Scientist: The target is a bacterial ATP phosphoribosyltransferase: MSKKNTIRIAVPRGRILSELRLILKEINLLPDESLYDDNCRKLSFESNNSNIEFIKVRAFDVCTFVAFGAAQIGVAGSDIIEEFDYSEVYSPISLGIGRCRLSVAALKSLLKNEDPQMWSNIRVATKYPKITKEFFADKGVQVEAIKLNGSVELATKLLMCRRIVDLVSSGKTLKENGLVEVEKILDVESKLIVNRSAYKTDYSNIAKIISKFKKKKKD
The starting minibinder is: PSEDEIYAMLIKKSRVLFVKQLYIVDKDEVTEEDLKVVREKLEQAEPYLKELQRRRKKYKYSELQSFILDVFIELYDEFKAFLEREEERFRQ

Structure prediction before any mutation:
């Protein structure tokens, strides 16, 4: 049993895990294939390296797991890293996957009756209240955030808000819901993140893992 | 009361009922008690939407009024589909 020296890598459920699979194969760090099975409800997975195991968590929980030391390493989007902004989280490299953008969007049919220059306070539905408040504050607008786990477009359809902040990739989902992108806030990509304390106390082991990912990052 | 005032009242009543359902649909784990609330709120909203549709046939709603009503009809259908899926899941 090598659990005392085991490095745990937190990986997100969903689309990013599929893209990460290709990187893990290229660096020969192979978790149990059940990690990629959406029907598997296990939280922890062994790998081909007895010192490394994987923890599959919700994307929005990865930074917290790493910040509090439940995992030493994680894979998280730059949107989530920015939103939680944990001082204990160090993000040494970009993985070149999960590219999209975080943007302000609105119902197309409501835009014609607006004068944003008159706004001093608005409601915005989003998964990202901190980024949203900061973005609009830079414009002199105070935000009342309607924090939702998903389905932010429903809030605008219910006339709870005139704006949402959400991820956009091709724009197809926005279009299907009658939404248009109004303004980009930031570009998003997945990054490797590391617990800062673990990096200091277990440097040689953590650095070896980081080095494997750095080699893959180059084209 | 005017037709615009009647429209606004019926939309407001419907919106309140749908907002309660939004917070259920948005949950990570939905319970059987949550589904009872969704069913109740859909049943309460249905007559308001039917009355709005009936009045739209007789009165000329503005383009914005009709758009909002169509959105609320779609939301009713979406919440009903959610309810049916989750009720089936609990039977399995």
């Amino acid at each position: 049993m090598s659990k005392k020296n085991t490095i745990r890598i937190a990986v997100p459920r969903g689309r990013i895990l599929s893209e990460l699979r290709l990187i893990l194969k290229e660096i020969n760090l192979l978790p149990d294939e059940s990690l990629y099975d959406d029907n598997c409800r296990k939280l922890s997975f062994e790998s081909n390296n007895s010192n490394i195991e994987f923890i599959k968590v919700r994307a929005f929980d990865v930074c917290t797991f790493v910040a509090f030391g439940a995992a030493q390493i994680g894979v998280a989007g730059s949107d989530i890293i920015e939103e939680f902004d944990y001082s204990e989280v160090y993000s040494p490299i970009s993985l070149g996957i999960g590219r999209c953008r975080l943007s302000v969007a609105a119902l197309k049919s409501l835009l014609k009756n607006e004068d944003p220059q008159m706004w001093s306070n608005i409601r915005v539905a989003t998964k990202y209240p901190k980024i949203t408040k900061e973005f609009f504050a830079d414009k002199g607008v105070q935000v009342e955030a309607i924090k939702l786990n998903g389905s932010v477009e429903l809030a605008t359809k219910l006339l709870m808000c005139r704006r949402i902040v959400d991820l956009v990739s091709s724009g197809k989902t926005l279009k299907e819901n009658g939404l248009v992108e109004v303004e980009k806030i930031l570009d998003v990509e997945s990054k490797l993140i590391v617990n800062r304390s673990a990096y200091k106390t277990d440097y040689s082991n953590i650095a070896k893992i980081i080095s494997k990912f750095k080699k893959k990052k180059k084209d | 009361p005017s037709e615009d005032e009647i429209y606004a009242m019926l939309i407001k009543k419907s919106r309140v009922l749908f907002v309660k359902q939004l917070y259920i649909v948005d949950k990570d784990e939905v319970t059987e008690e949550d589904l009872k609330v969704v069913r109740e709120k859909l049943e309460q909203a249905e007559p308001y939407l039917k009355e709005l549709q009936r009045r739209r046939k007789k009165y000329k709603y503005s383009e914005l009024q009709s758009f909002i009503l169509d959105v609320f009809i779609e939301l009713y259908d979406e919440f009903k589909a959610f309810l049916e899926r989750e009720e089936e899941r609990f039977r399995q």

Colleague: Every structure and binding effect here is a computer prediction, not a measurement.

Scientist: If V71T were made in the binder, would binding suffer?

Colleague: No, it is predicted to improve. Val71, on helix 3, rests against the target's Lys157, and threonine keeps that contact. It has valine's branched shape with a hydroxyl replacing one methyl, which may better suit a spot beside a charged residue. The T71 variant becomes the current lead.

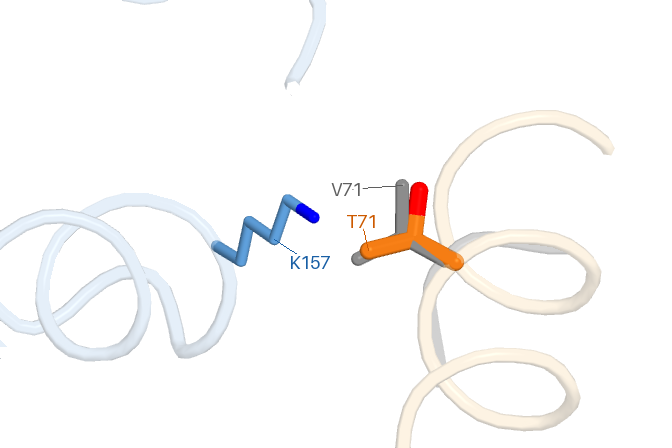
V71T beside target Lys157, with the old side chain in gray, the new one in orange and target residues in blue. The close-ups each come from a single predicted structure, whose polar contacts are dashed; a bond that most other predictions lack is treated as absent in the text.

Scientist: Is complex formation favoured or disfavoured by T71N?

Colleague: Disfavoured, the model says. Asn71 still meets the target's Lys157. Elsewhere, binder Arg15 gains a hydrogen bond to the backbone of target Leu158, binder Glu74 forms a salt bridge with Lys157, and binder Leu75 reaches target Leu154, while binder Leu22 loses target Ala155. Those shifts don't readily explain a decline. Perhaps the position prefers the compact branch that valine and threonine share. Thr71 stays.

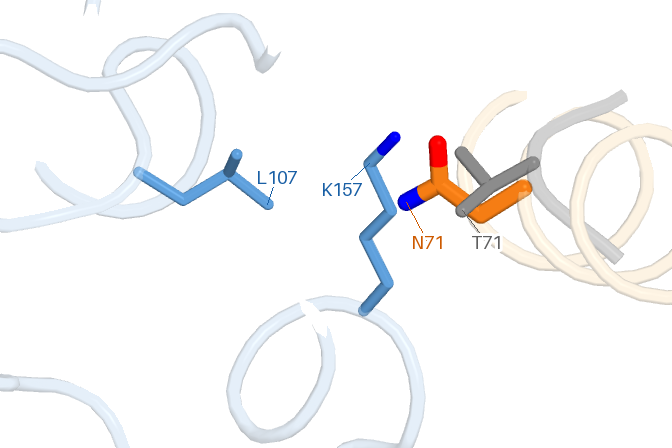
T71N with target Leu107 and Lys157.

Scientist: If we introduced E78Q, should we expect the binder to improve?

Colleague: No, expect no meaningful change. Glu78 on helix 3 only grazes the target's Leu154 and Lys157, and glutamine grazes just Leu154. Binder Arg15 again picks up its hydrogen bond to target Leu158. The charge at this peripheral position seems to matter little, and the current lead keeps Glu78.

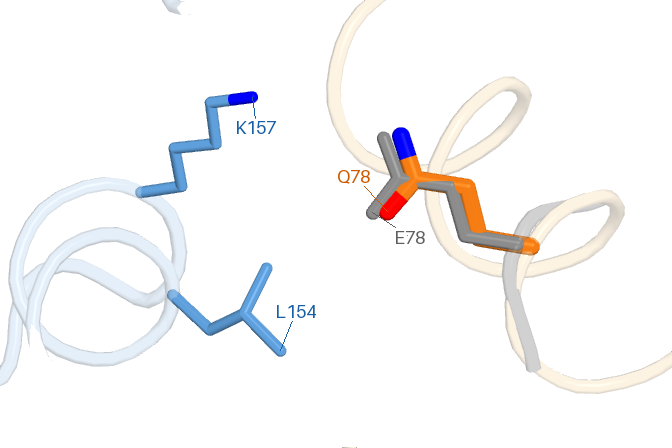
E78Q with target Leu154 and Lys157.

Scientist: Would the L75Y variant bind better or worse than the current lead?

Colleague: Far worse, by prediction. Leu75 on helix 3 lies against the target's Lys157 and Leu158. With tyrosine, the model finds no reliable placement for the binder, so there are no new contacts to read. The long, rigid ring is probably too bulky for that space.

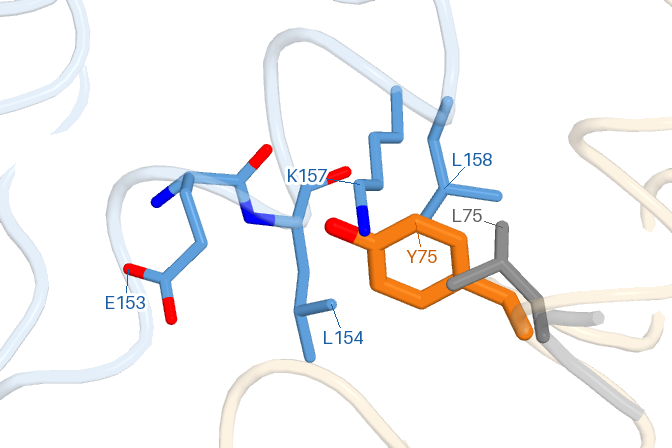
L75Y laid onto the earlier design's pose, with target Glu153, Leu154, Lys157 and Leu158.

Scientist: I'm thinking about L22F. Is it worth it?

Colleague: Probably not; binding is predicted to fall sharply. Leu22 on helix 1 nestles among the target's Leu154, Ala155, Leu158 and Met160, and the phenylalanine variant yields no trustworthy complex. Both side chains are hydrophobic, so this patch likely selects for size and shape too.

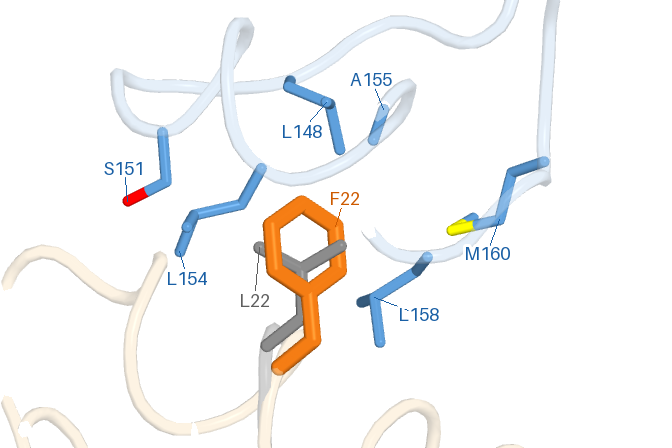
L22F among target residues including Leu154, Ala155, Leu158 and Met160.

Scientist: Does F72Y strengthen binding?

Colleague: No, predicted binding gets weaker. Phe72 on helix 3 presses against the target's Leu158. Tyrosine keeps that contact and adds a hydrogen bond to the same residue's backbone, so the contacts alone don't account for the loss. Stripping water from the hydroxyl may cost more than the new bond repays.

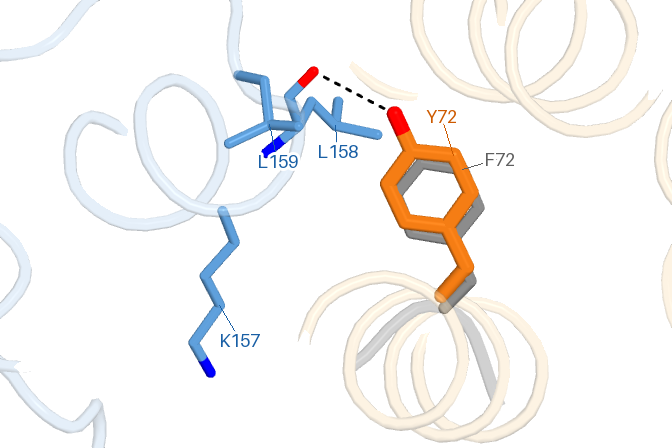
F72Y with target Lys157, Leu158 and Leu159.

Scientist: If F79M were made, would binding suffer?

Colleague: Yes, it is expected to suffer badly. Phe79 on helix 3 only brushes the target's Leu154, yet with methionine the binder's placement becomes uncertain. So faint a contact doesn't explain that. The ring might brace the binder's own helices in a way a flexible chain cannot.

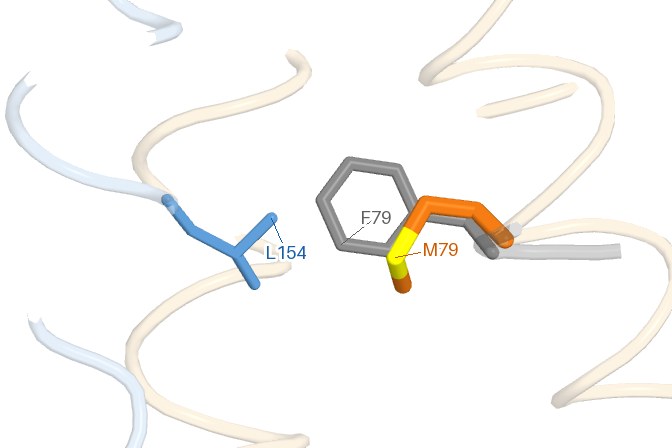
F79M beside target Leu154.

Scientist: Is complex formation favoured or disfavoured by R15Q?

Colleague: Favoured, according to the prediction. In the current lead, Arg15 on helix 1 leans on the target's Leu158, whereas glutamine hydrogen-bonds to that residue's backbone. Arginine makes such a bond in two earlier rounds that bring no gain, so the benefit may come from making it with a shorter, uncharged side chain. Gln15 joins Thr71 in the current lead.

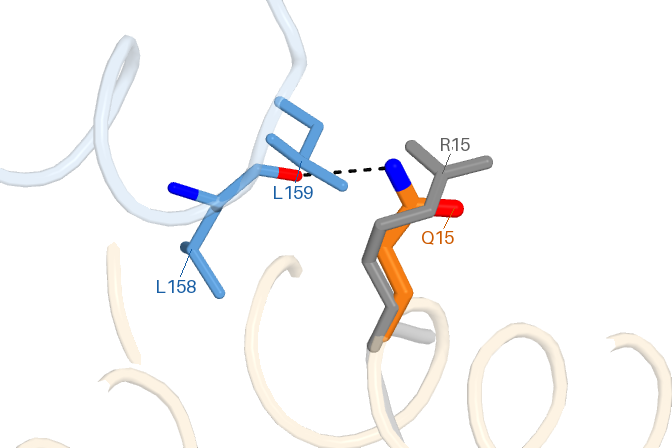
R15Q with target Leu158 and Leu159.

Scientist: If we introduced F72I, should we expect an improvement?

Colleague: No, expect a steep decline. The mutation removes the ring that covers the target's Leu158, and no dependable bound arrangement emerges. Isoleucine is shorter and branches near the backbone, so it probably cannot fill the same space.

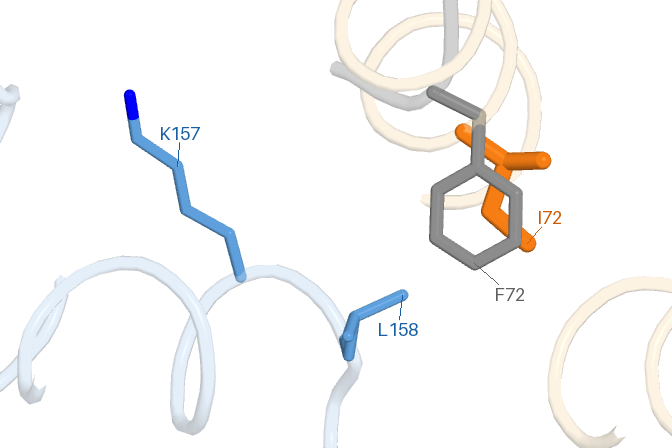
F72I with target Lys157 and Leu158.

Scientist: Would the V19L variant bind better or worse than the current lead?

Colleague: Much worse, as modelled. Val19 on helix 1 sits against the target's Met160, and with leucine the binder can't be placed with any certainty. Leucine adds just one carbon and moves the branch outward, which suggests a tight fit here.

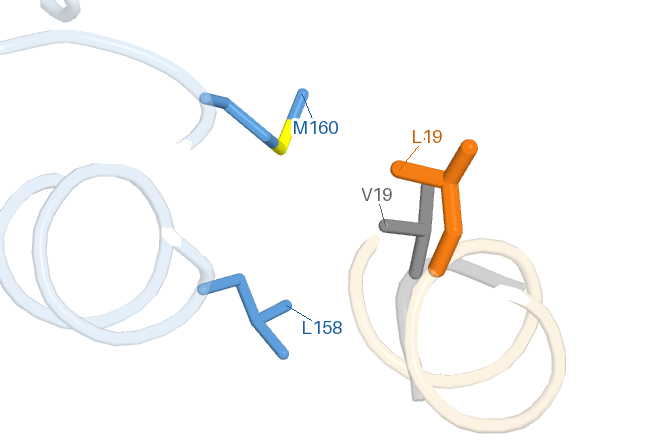
V19L with target Leu158 and Met160.

Scientist: What about F72M? Is that mutation worth making?

Colleague: Probably not; a large drop in binding is predicted. Methionine still touches the target's Leu158, as phenylalanine does, so no lost contact explains it. Taken with isoleucine and the milder decline for tyrosine, it suggests that this position needs a flat aromatic ring, ideally without a polar tip.

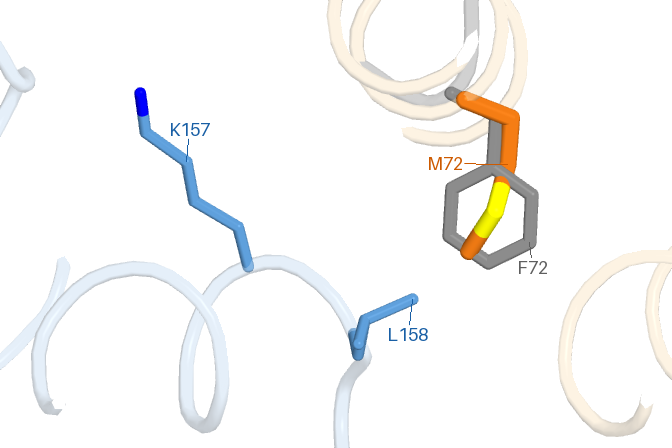
F72M with target Lys157 and Leu158.

Scientist: Does L75V strengthen binding?

Colleague: Yes, it strengthens predicted binding. Valine keeps leucine's contacts with the target's Lys157 and Leu158, and binder Phe79 now settles against target Leu154. A smaller side chain may let helix 3 sit closer, which would also fit the poor result for tyrosine here. The current lead now carries Gln15, Thr71 and Val75.

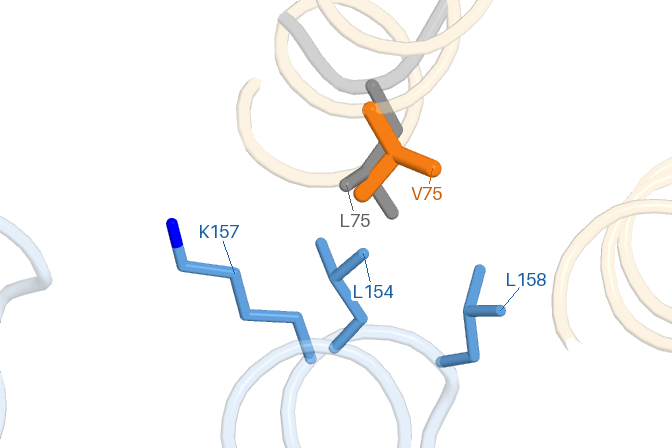
L75V with target Leu154, Lys157 and Leu158.

Scientist: If F18L were made, would binding suffer?

Colleague: No, it is predicted to hold steady. Either side chain reaches from helix 1 to the target's Leu158. Binder Val19 gains a contact with that residue while binder Leu22 loses one, so the packing seems to redistribute without needing the ring. The current lead keeps Phe18.

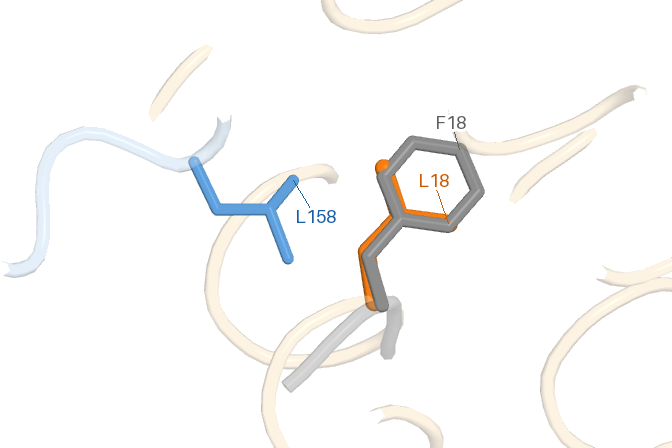
F18L beside target Leu158.

Scientist: Is complex formation favoured or disfavoured by L22Y?

Colleague: Strongly disfavoured in the model. Leucine fits among the target's Leu154, Ala155, Leu158 and Met160, while tyrosine gives no credible docking. Phenylalanine fares similarly, so the ring's bulk is a likelier cause than the hydroxyl.

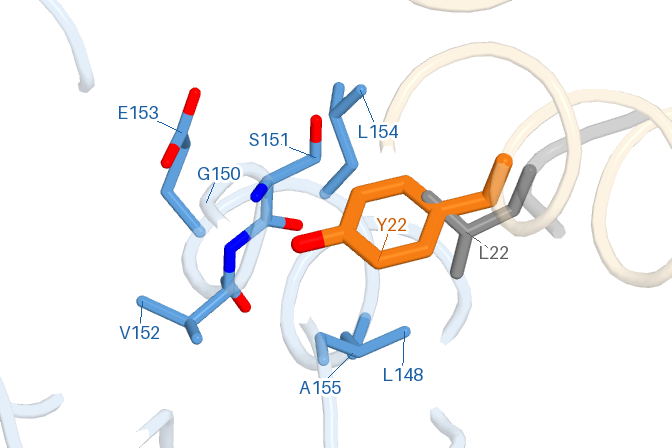
L22Y laid onto the earlier design's pose, with target Leu148 and Gly150 through Ala155.

Scientist: If we introduced D26A, should we expect the binder to improve?

Colleague: No, expect a decline. Asp26 on helix 1 lies along a target loop, touching Leu148, Asn149 and Ser151. It hydrogen-bonds to the backbone of that loop's Asn149, Gly150 and Ser151 and to the Ser151 side chain, while its own backbone bonds to Asn149. Alanine retains only the Leu148 contact. Binder Asp28 now touches and hydrogen-bonds to Asn149, but apparently cannot replace a carboxylate cradled by the loop. Asp26 stays.

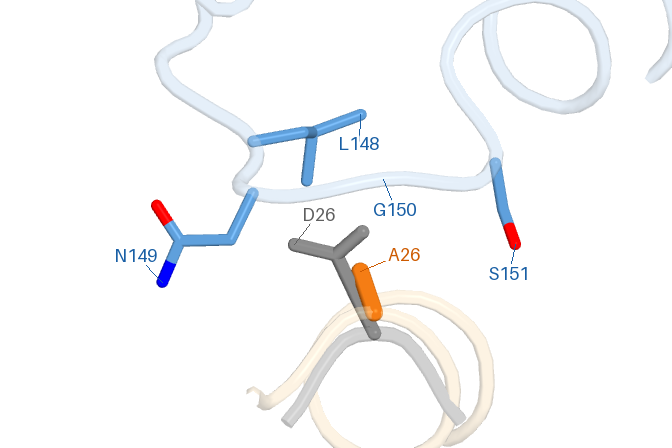
D26A with target Leu148, Asn149, Gly150 and Ser151.

Scientist: Would the D28V variant bind better or worse than the current lead?

Colleague: Neither; predicted binding is about the same. Asp28, in a binder loop, forms a salt bridge with the target's Arg58, and valine rests against that arginine instead. Salt bridges open to water often contribute little, so a nonpolar contact may be an even trade. The mutation is not carried forward.

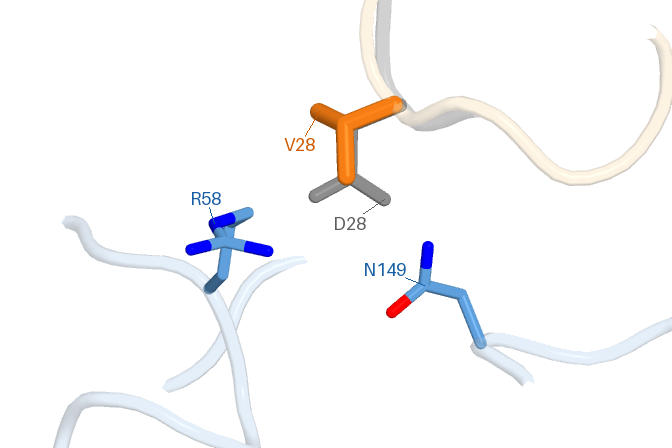
D28V with target Arg58 and Asn149.

Scientist: Which design ranks best overall?

Colleague: The one with R15Q, V71T and L75V, which is predicted to bind far better than the start, with a confidently modelled interface: PSEDEIYAMLIKKSQVLFVKQLYIVDKDEVTEEDLKVVREKLEQAEPYLKELQRRRKKYKYSELQSFILDTFIEVYDEFKAFLEREEERFRQ

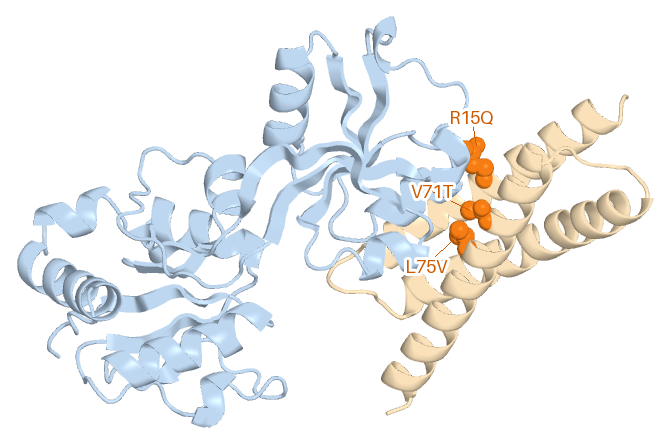
The final complex, with the target in pale blue, the binder in pale orange and the side chains changed by R15Q, V71T and L75V as orange spheres.

Scientist: So what does this target want from a binder?

Colleague: The predictions favour closely fitted hydrophobic packing around the target's Leu154, Leu158 and Met160. On the binder, that means leucine at 22, phenylalanine at 72 and 79, and a small valine at 19 and 75. Binder Tyr23, Phe67 and Ile68 extend the packing, and binder Glu63 pairs with target Lys112, though no round tests those positions.

Around that core, the predictions favour compact polar groups on the binder: Asp26 for the target loop from Asn149 to Ser151, Gln15 for the backbone of target Leu158, and Thr71 beside target Lys157. Binder positions 18, 28 and 78 each tolerate the one substitution tried.

They disfavour aromatic rings at 22, tyrosine at 75, leucine at 19, asparagine at 71, losing the carboxylate at 26 and replacing the phenylalanine at 72 or 79. Fit appears to matter more than added bulk or an extra hydrogen bond.